# Designing a nanobody against a DUF3489 domain-containing protein

Our target is a DUF3489 domain-containing protein: MPPRNPTQDELLALLDKLPCGGTAQELVTGLACSGTKLKQLLVPLIVAGEVFSEPIRHPATGKPTNVFKRKRND

Our starting nanobody, numbered sequentially rather than by an antibody scheme, is: EVQLVESGGGLVQAGGSLGLSCSASGLISIFIEMGWYRQAPGKQREFVARINLNGRTDYADTVKGRFTISRDNAKNTVYLQMNSLKPEDTAVYYCSSLDYDLDLYWGQGTLVTVSS

The two are predicted to dock like this:
Amino acid sequence: MPPRNPTQDELLALLDKLPCGGTAQELVTGLACSGTKLKQLLVPLIVAGEVFSEPIRHPATGKPTNVFKRKRND
Amino acid sequence: EVQLVESGGGLVQAGGSLGLSCSASGLISIFIEMGWYRQAPGKQREFVARINLNGRTDYADTVKGRFTISRDNAKNTVYLQMNSLKPEDTAVYYCSSLDYDLDLYWGQGTLVTVSS
Repeated sequence: MPPRNPTQDELLALLDKLPCGGTAQELVTGLACSGTKLKQLLVPLIVAGEVFSEPIRHPATGKPTNVFKRKRND
Repeated sequence: EVQLVESGGGLVQAGGSLGLSCSASGLISIFIEMGWYRQAPGKQREFVARINLNGRTDYADTVKGRFTISRDNAKNTVYLQMNSLKPEDTAVYYCSSLDYDLDLYWGQGTLVTVSS
């Protein structure tokens, strides 16, 4: 069976369901893909400005982390 | 190890201008996103401005039209030009950078004080 290979559109659709964004771990889980695959999808979107990062304190651990959000219409 | 160092902070009168810069030291990498945040005493850190590798920018509503973010990729440096400064802009300003591995880096901050 080929491994799951999500697309950028699937990533964007997942982010649309996450108004507060998602950590890399949450996105890996939601797409059922590797961390390497997630980076391959996310980096071009961040470079283009369609996705951005936001630093937060993780609500469960209190540690610094970042979430990724889809840029919304102005 | 990557370290971000801010500079340019200081005391300025209301209505004045100040330019901040933030340079990376250590291993040189390309940052896909760079930005500025600020924290006033007793408040949570807030977003100020962001610039991606393609040069697109975003600003907090409170600074739009007064602040301009830019970057120099050859120097791994991000700048914040602050014009028409107000006392409420008084804060410690922090730069941030995100690399291709999605690792986030922070500077130690530079204090900007705007007197009335």

All structures and binding effects here are computed predictions, not laboratory measurements.

## R50S/D101S

We begin with R50S/D101S, which is predicted to destabilize the complex greatly. In the binder's CDR2 loop, Arg50 lies against target Phe52, and in CDR3, Asp101 forms a salt bridge with target Lys39. The short serines keep neither interaction, and we cannot separate the two losses. The starting design remains the template, the best so far, on which each mutant is built and judged.

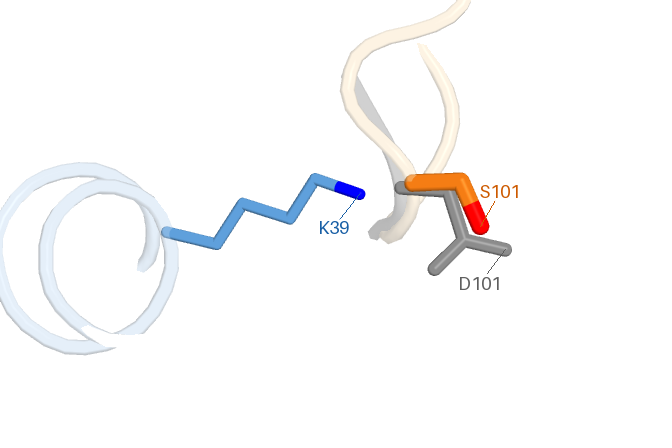
D101S beside target Lys39, with the old side chain gray, the new one orange and target residues blue. Throughout, dashed lines are the polar contacts of just the one model drawn; the text goes by what most predictions agree on, which may be fewer bonds.

## R50F/L102Y

R50F/L102Y is also predicted to destabilize the complex severely. In the template, CDR3's Leu102 nestles against target Lys39, Leu42 and Phe68. The mutant cannot be placed reliably on the target, so we cannot say what either new ring does.

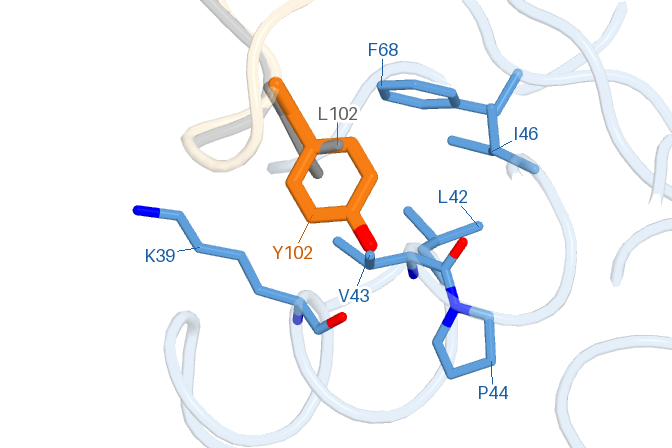
L102Y laid onto the template's pose, near target Lys39, Leu42 and Phe68.

## L53I/D101A

With L53I/D101A, predicted stability is about the same, and we keep the template. In CDR2, Ile53 touches target Val47 just as leucine does. Binder Ala101 cannot form a salt bridge, but there is a backbone hydrogen bond to target Lys39. This suggests the charge is dispensable, although new contacts elsewhere may compensate.

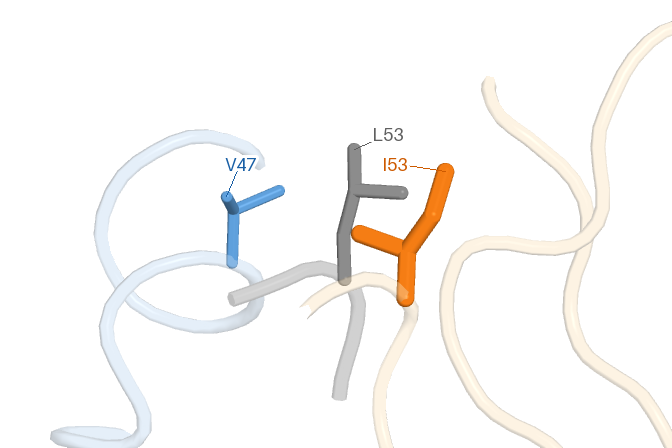
L53I next to target Val47.

## E33W/L102Y

The mutant E33W/L102Y is predicted to destabilize the complex sharply. CDR1's Glu33 normally rests on target Ile46 and Phe52 and hydrogen-bonds to Ser53. Bulky tryptophan may suit that polar role poorly, but there is no trustworthy pose to check, and L102Y could be responsible.

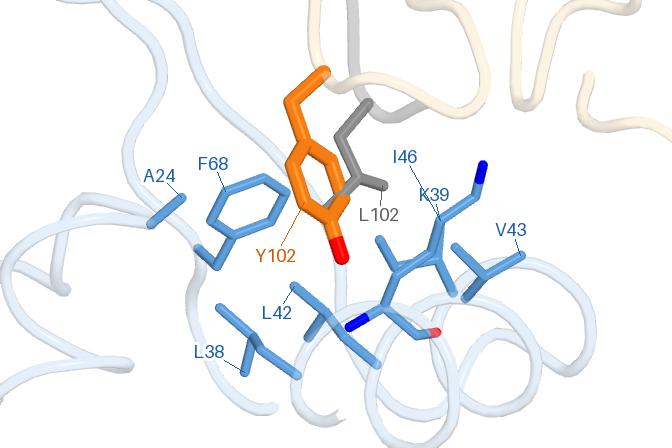
L102Y among target Lys39, Leu42, Val43 and Phe68.

## Y100W/L102Y

For Y100W/L102Y, we again see a large predicted destabilization. The template's Tyr100, in CDR3, leans on target Val43, whereas the mutant's placement is uncertain. These poor results make binder Tyr102 a suspect, though it always comes with another change.

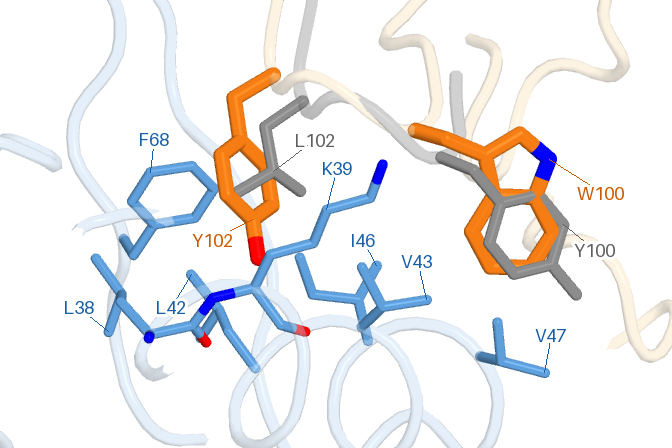
Y100W/L102Y with target residues including Lys39, Val43 and Phe68.

## L98A/L102F

L98A/L102F is predicted to destabilize the complex heavily. CDR3's Leu98 covers target Ile46, and alanine would offer much less hydrophobic surface there. Without a dependable pose, that explanation is only an inference.

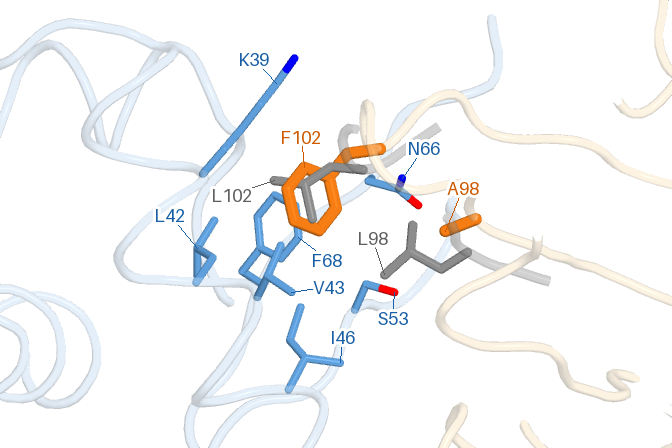
L98A/L102F near target Leu42, Ile46 and Phe68.

## L98A/L102I

Now take L98A/L102I, which is likewise predicted to destabilize the complex greatly. Binder Ile102 keeps leucine's partners and adds target Val43. However, binder Ala98 no longer reaches target Ile46, and Asp101 loses its salt bridge. The shared L98A is a plausible cause, but isoleucine's branching might also disturb the loop.

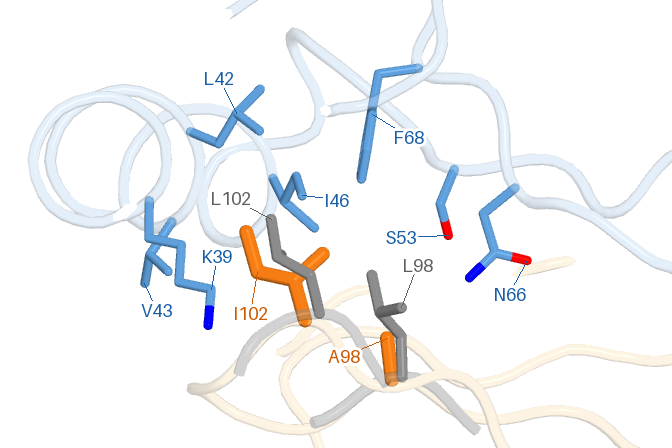
L98A/L102I near target Lys39, Val43, Ile46 and Ser53.

## E33Q/L104Q

E33Q/L104Q is predicted to stabilize the complex, and it becomes the template. Binder Gln33 keeps the hydrogen bond to the backbone of target Ser53 without carrying a charge. In CDR3, position 104 trades contact with target Pro55 for a hydrogen bond to Asn66. Neutral amides seem to suit these polar strand sites, though either change could supply the gain. It comes even as binder Asp101's salt bridge gives way to a backbone hydrogen bond.

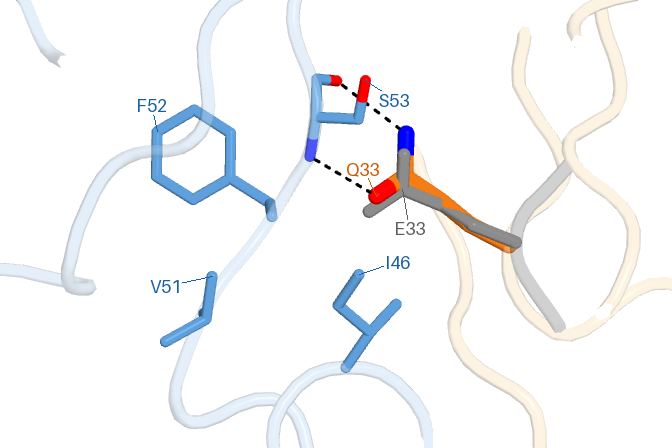
E33Q beside target Ile46, Phe52 and Ser53.

## N54T/T57D

N54T/T57D leaves predicted stability essentially unchanged, so the template stays. CDR2's Asn54 engages target Val47 and Ala48 at the end of a helix, and threonine still touches and hydrogen-bonds to Val47. Binder position 57 only grazes target Lys71 before and after, so the added charge finds no salt bridge.

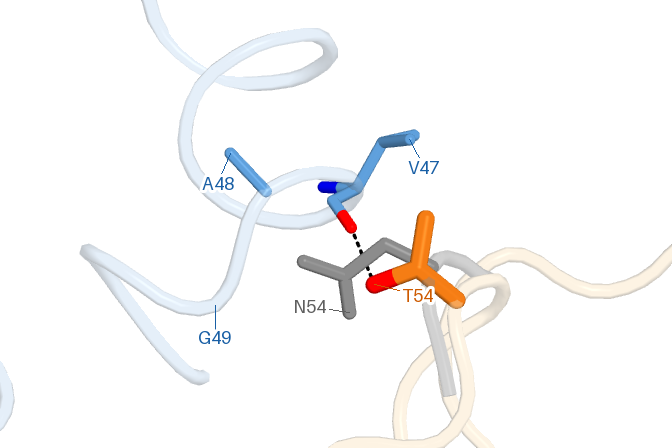
N54T alongside target Val47, Ala48 and Gly49.

## N52S/L53F

The pair N52S/L53F is predicted to stabilize the complex, and we carry both changes forward. In CDR2, Asn52 rests against target Gly49, while the smaller serine hydrogen-bonds to the backbone of target Val47. Binder Phe53 stays on that valine, perhaps covering it better with its ring. Binder Asp101 also regains its salt bridge, so we have several possible contributors.

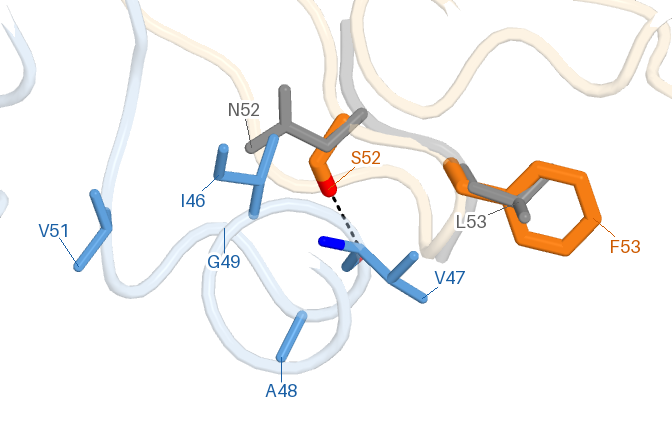
N52S/L53F around target Val47, Ala48 and Gly49.

## F53V/Q104N

F53V/Q104N is predicted to destabilize the complex. Binder Val53 still meets target Val47, but with a smaller side chain. Asn104, one methylene shorter than glutamine, loses the hydrogen bond to target Asn66. Reach may matter at both sites, and we keep neither change.

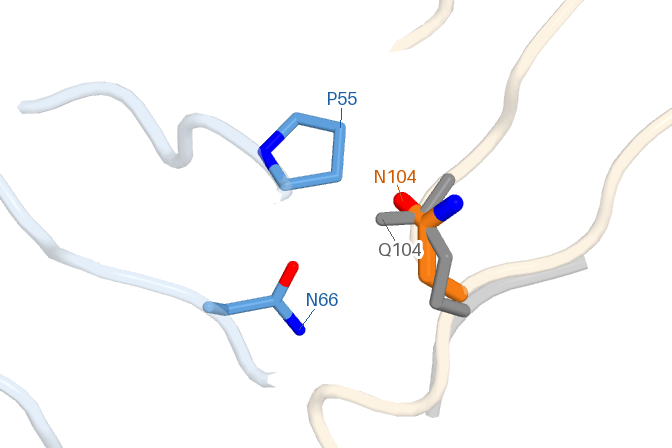
Q104N near target Pro55 and Asn66.

## I32Y/D58Y

With I32Y/D58Y, the predicted destabilization is large. CDR1's Ile32 fits against target Val43, Ile46 and Val47, a hydrophobic helix face, while CDR2's Asp58 pairs with target Lys71. Tyrosine might crowd the first site and lacks the charge for the second, but no reliable pose shows what happens.

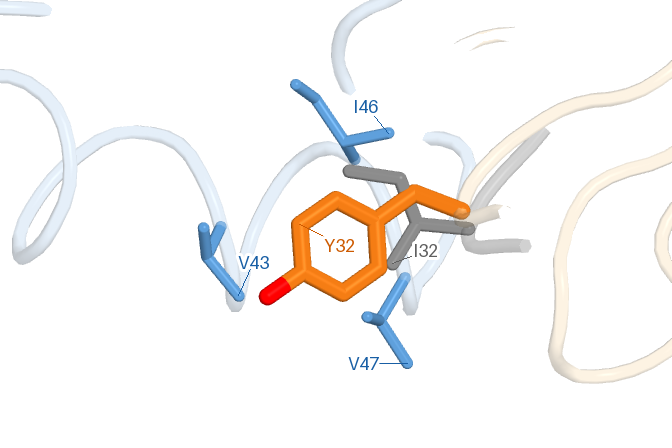
I32Y facing target Val43, Ile46 and Val47.

## Q33R/N54S

Q33R/N54S is predicted to destabilize the complex severely. Binder Arg33 hydrogen-bonds to target Ser53 but gives up glutamine's bond to its backbone and the contact with Phe52. Binder Ser54 hydrogen-bonds to target Val47 and Ala48 yet no longer nestles against them. The bond from binder Gln104 to target Asn66 also disappears, suggesting that the disturbance spreads.

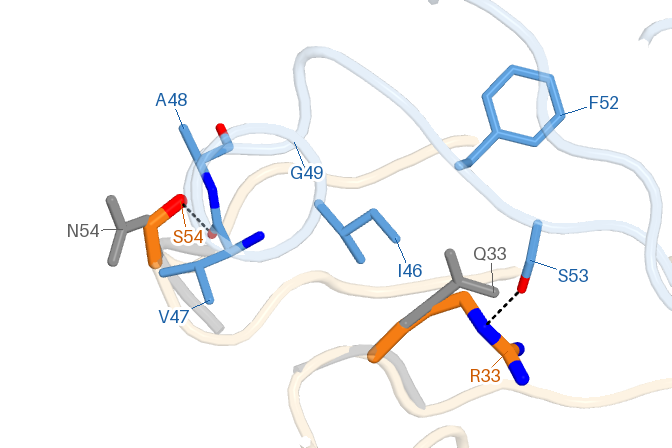
Q33R/N54S with target Val47, Ala48, Phe52 and Ser53.

## S96F/D103R

S96F/D103R is predicted to stabilize the complex and gives us a new template. Neither original CDR3 residue holds a steady contact with the target. Phe96 now lies against target Pro55, a favorable kind of pairing between aromatic and proline rings. Nearby, binder Leu102 gains a backbone hydrogen bond to target Asn66, and Gln104 picks up target Pro55 and the backbone of Thr65. Binder Arg103 finds no lasting partner, so Phe96 is the likelier contributor, although an indirect charge effect is possible.

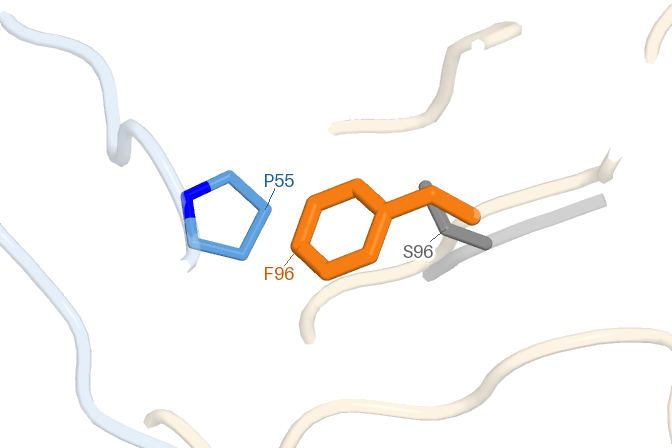
S96F beside target Pro55.

## Q33E/N54S

For Q33E/N54S, the prediction is a destabilized complex. Binder Glu33 keeps the bond to the backbone of target Ser53, while Ser54 again loses its snug contact with target Val47 and Ala48. Target Glu54 also loses links that the current template has: a hydrogen bond from framework Tyr37 and a salt bridge from binder Arg50. Perhaps the restored negative charge is unwelcome near that glutamate.

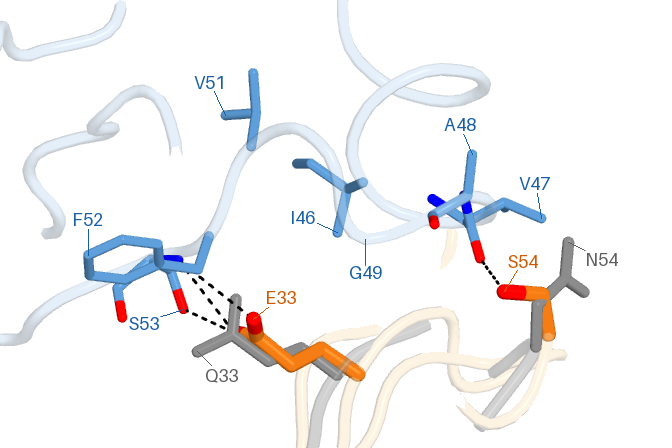
Q33E/N54S near target Val47, Ala48, Phe52 and Ser53.

## L98I/Y100N

L98I/Y100N is also predicted to destabilize the complex. Binder position 98 shifts from target Ile46 to Ser53, while position 100 only brushes the target in either form. Binder Tyr37 loses its bond to target Glu54, and Gln104 slips off target Pro55. Leucine's shape may help seat CDR3, but the lost tyrosine could matter too.

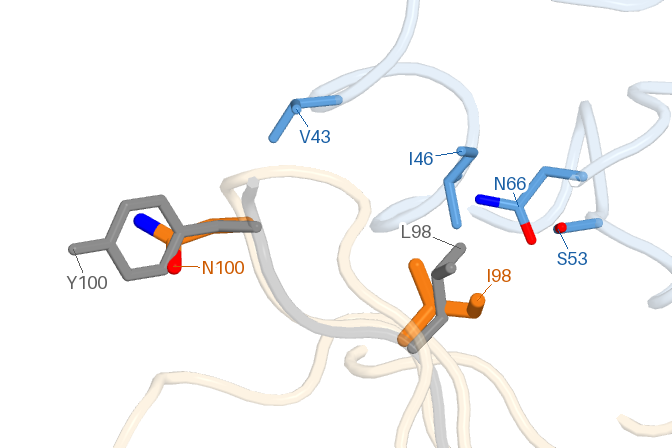
L98I/Y100N with target Val43, Ile46 and Ser53.

## F53W/L102F

F53W/L102F is predicted neither to stabilize nor to destabilize the complex appreciably, so we keep the template. Binder Trp53 stays on target Val47, and Phe102 adds target Leu42 and Val43, while binder Leu98 leaves target Ile46. An aromatic ring can evidently fit at 102 in this setting, so size alone is unlikely to explain the earlier results there.

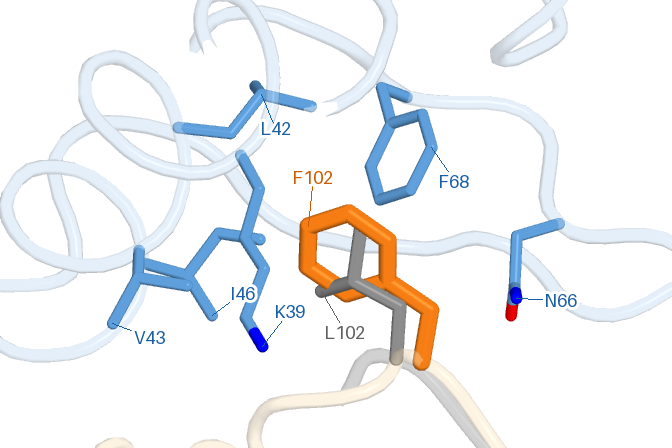
L102F among target Lys39, Leu42, Val43 and Phe68.

## R50V/N54G

The mutant R50V/N54G is predicted to destabilize the complex. Binder Val50 still touches target Phe52 but cannot form arginine's salt bridge with target Glu54. Binder Gly54 retains the backbone bond to target Val47, with no side chain to rest against the helix. Either loss could account for the result.

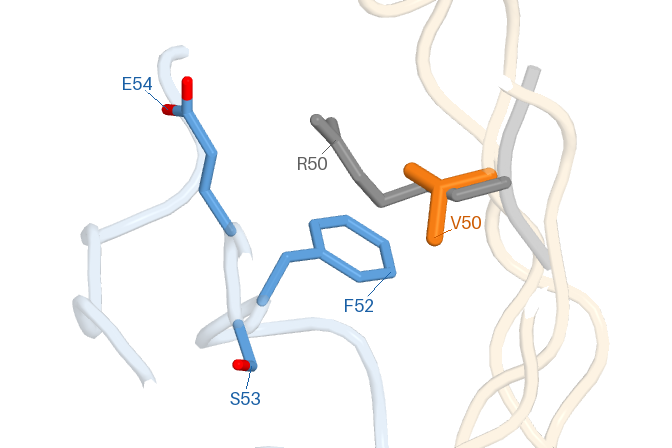
R50V beside target Phe52, Ser53 and Glu54.

## F53N/F96I

F53N/F96I is predicted to destabilize the complex greatly. The new residues still touch target Val47 and Pro55, respectively, and although binder Tyr37 loses its hydrogen bond, the contacts hardly explain so large an effect. Possibly polar asparagine covers valine poorly, and isoleucine cannot match a flat ring against proline.

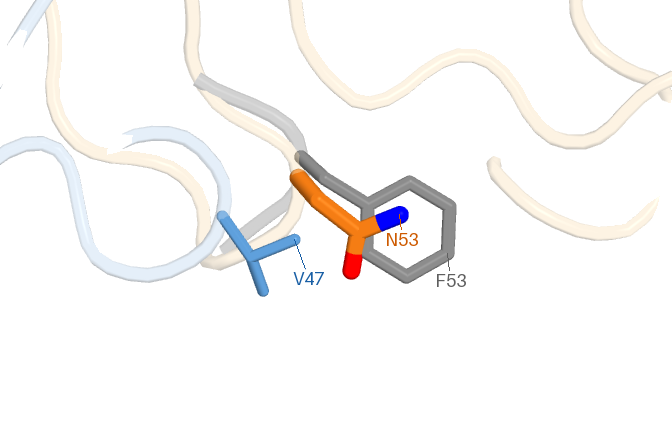
F53N next to target Val47.

## What this target wants from a binder

Our best design carries E33Q/N52S/L53F/S96F/D103R/L104Q, which together are predicted to stabilize the complex greatly relative to the start. Its sequence is: EVQLVESGGGLVQAGGSLGLSCSASGLISIFIQMGWYRQAPGKQREFVARISFNGRTDYADTVKGRFTISRDNAKNTVYLQMNSLKPEDTAVYYCFSLDYDLRQYWGQGTLVTVSS

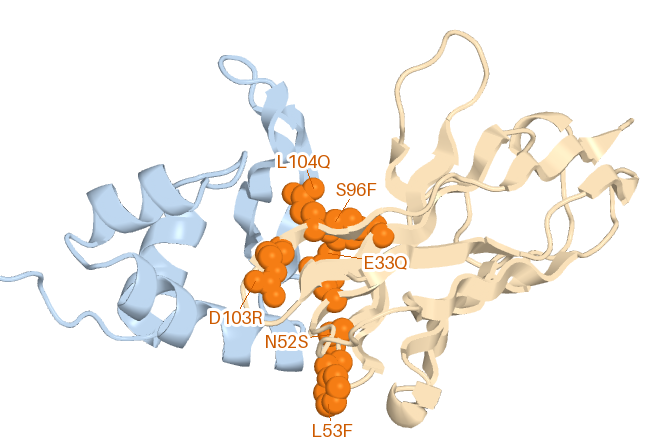
The whole final complex, with the target pale blue, the binder pale orange and the changed side chains as orange spheres.

The predictions favor hydrophobic cover for the target helix bearing Val43, Ile46 and Val47, supplied by binder Ile32, Leu98 and a large nonpolar residue at 53. Binder Leu102 extends that cover to target Lys39 and Phe68. Around target Pro55, they favor aromatic rings, with binder Phe96 joining framework Tyr37 and Trp106.

They also favor neutral hydrogen-bonding side chains of suitable length: binder Ser52 and Asn54 at the helix end, Gln33 at target Ser53, and Gln104 at target Thr65 and Asn66. Among the charges, binder Arg50 opposite target Glu54 appears worth keeping, while Asp101 opposite target Lys39 seems more negotiable.

On the binder, the predictions argue against tyrosine at 102, bulky or charged residues at 33, and replacing Arg50 or Leu98. They also discourage giving up the rings at 53 and 96, shortening Gln104, and putting tyrosines at 32 and 58. Because every mutant combines two changes, each preference for a single position remains an inference.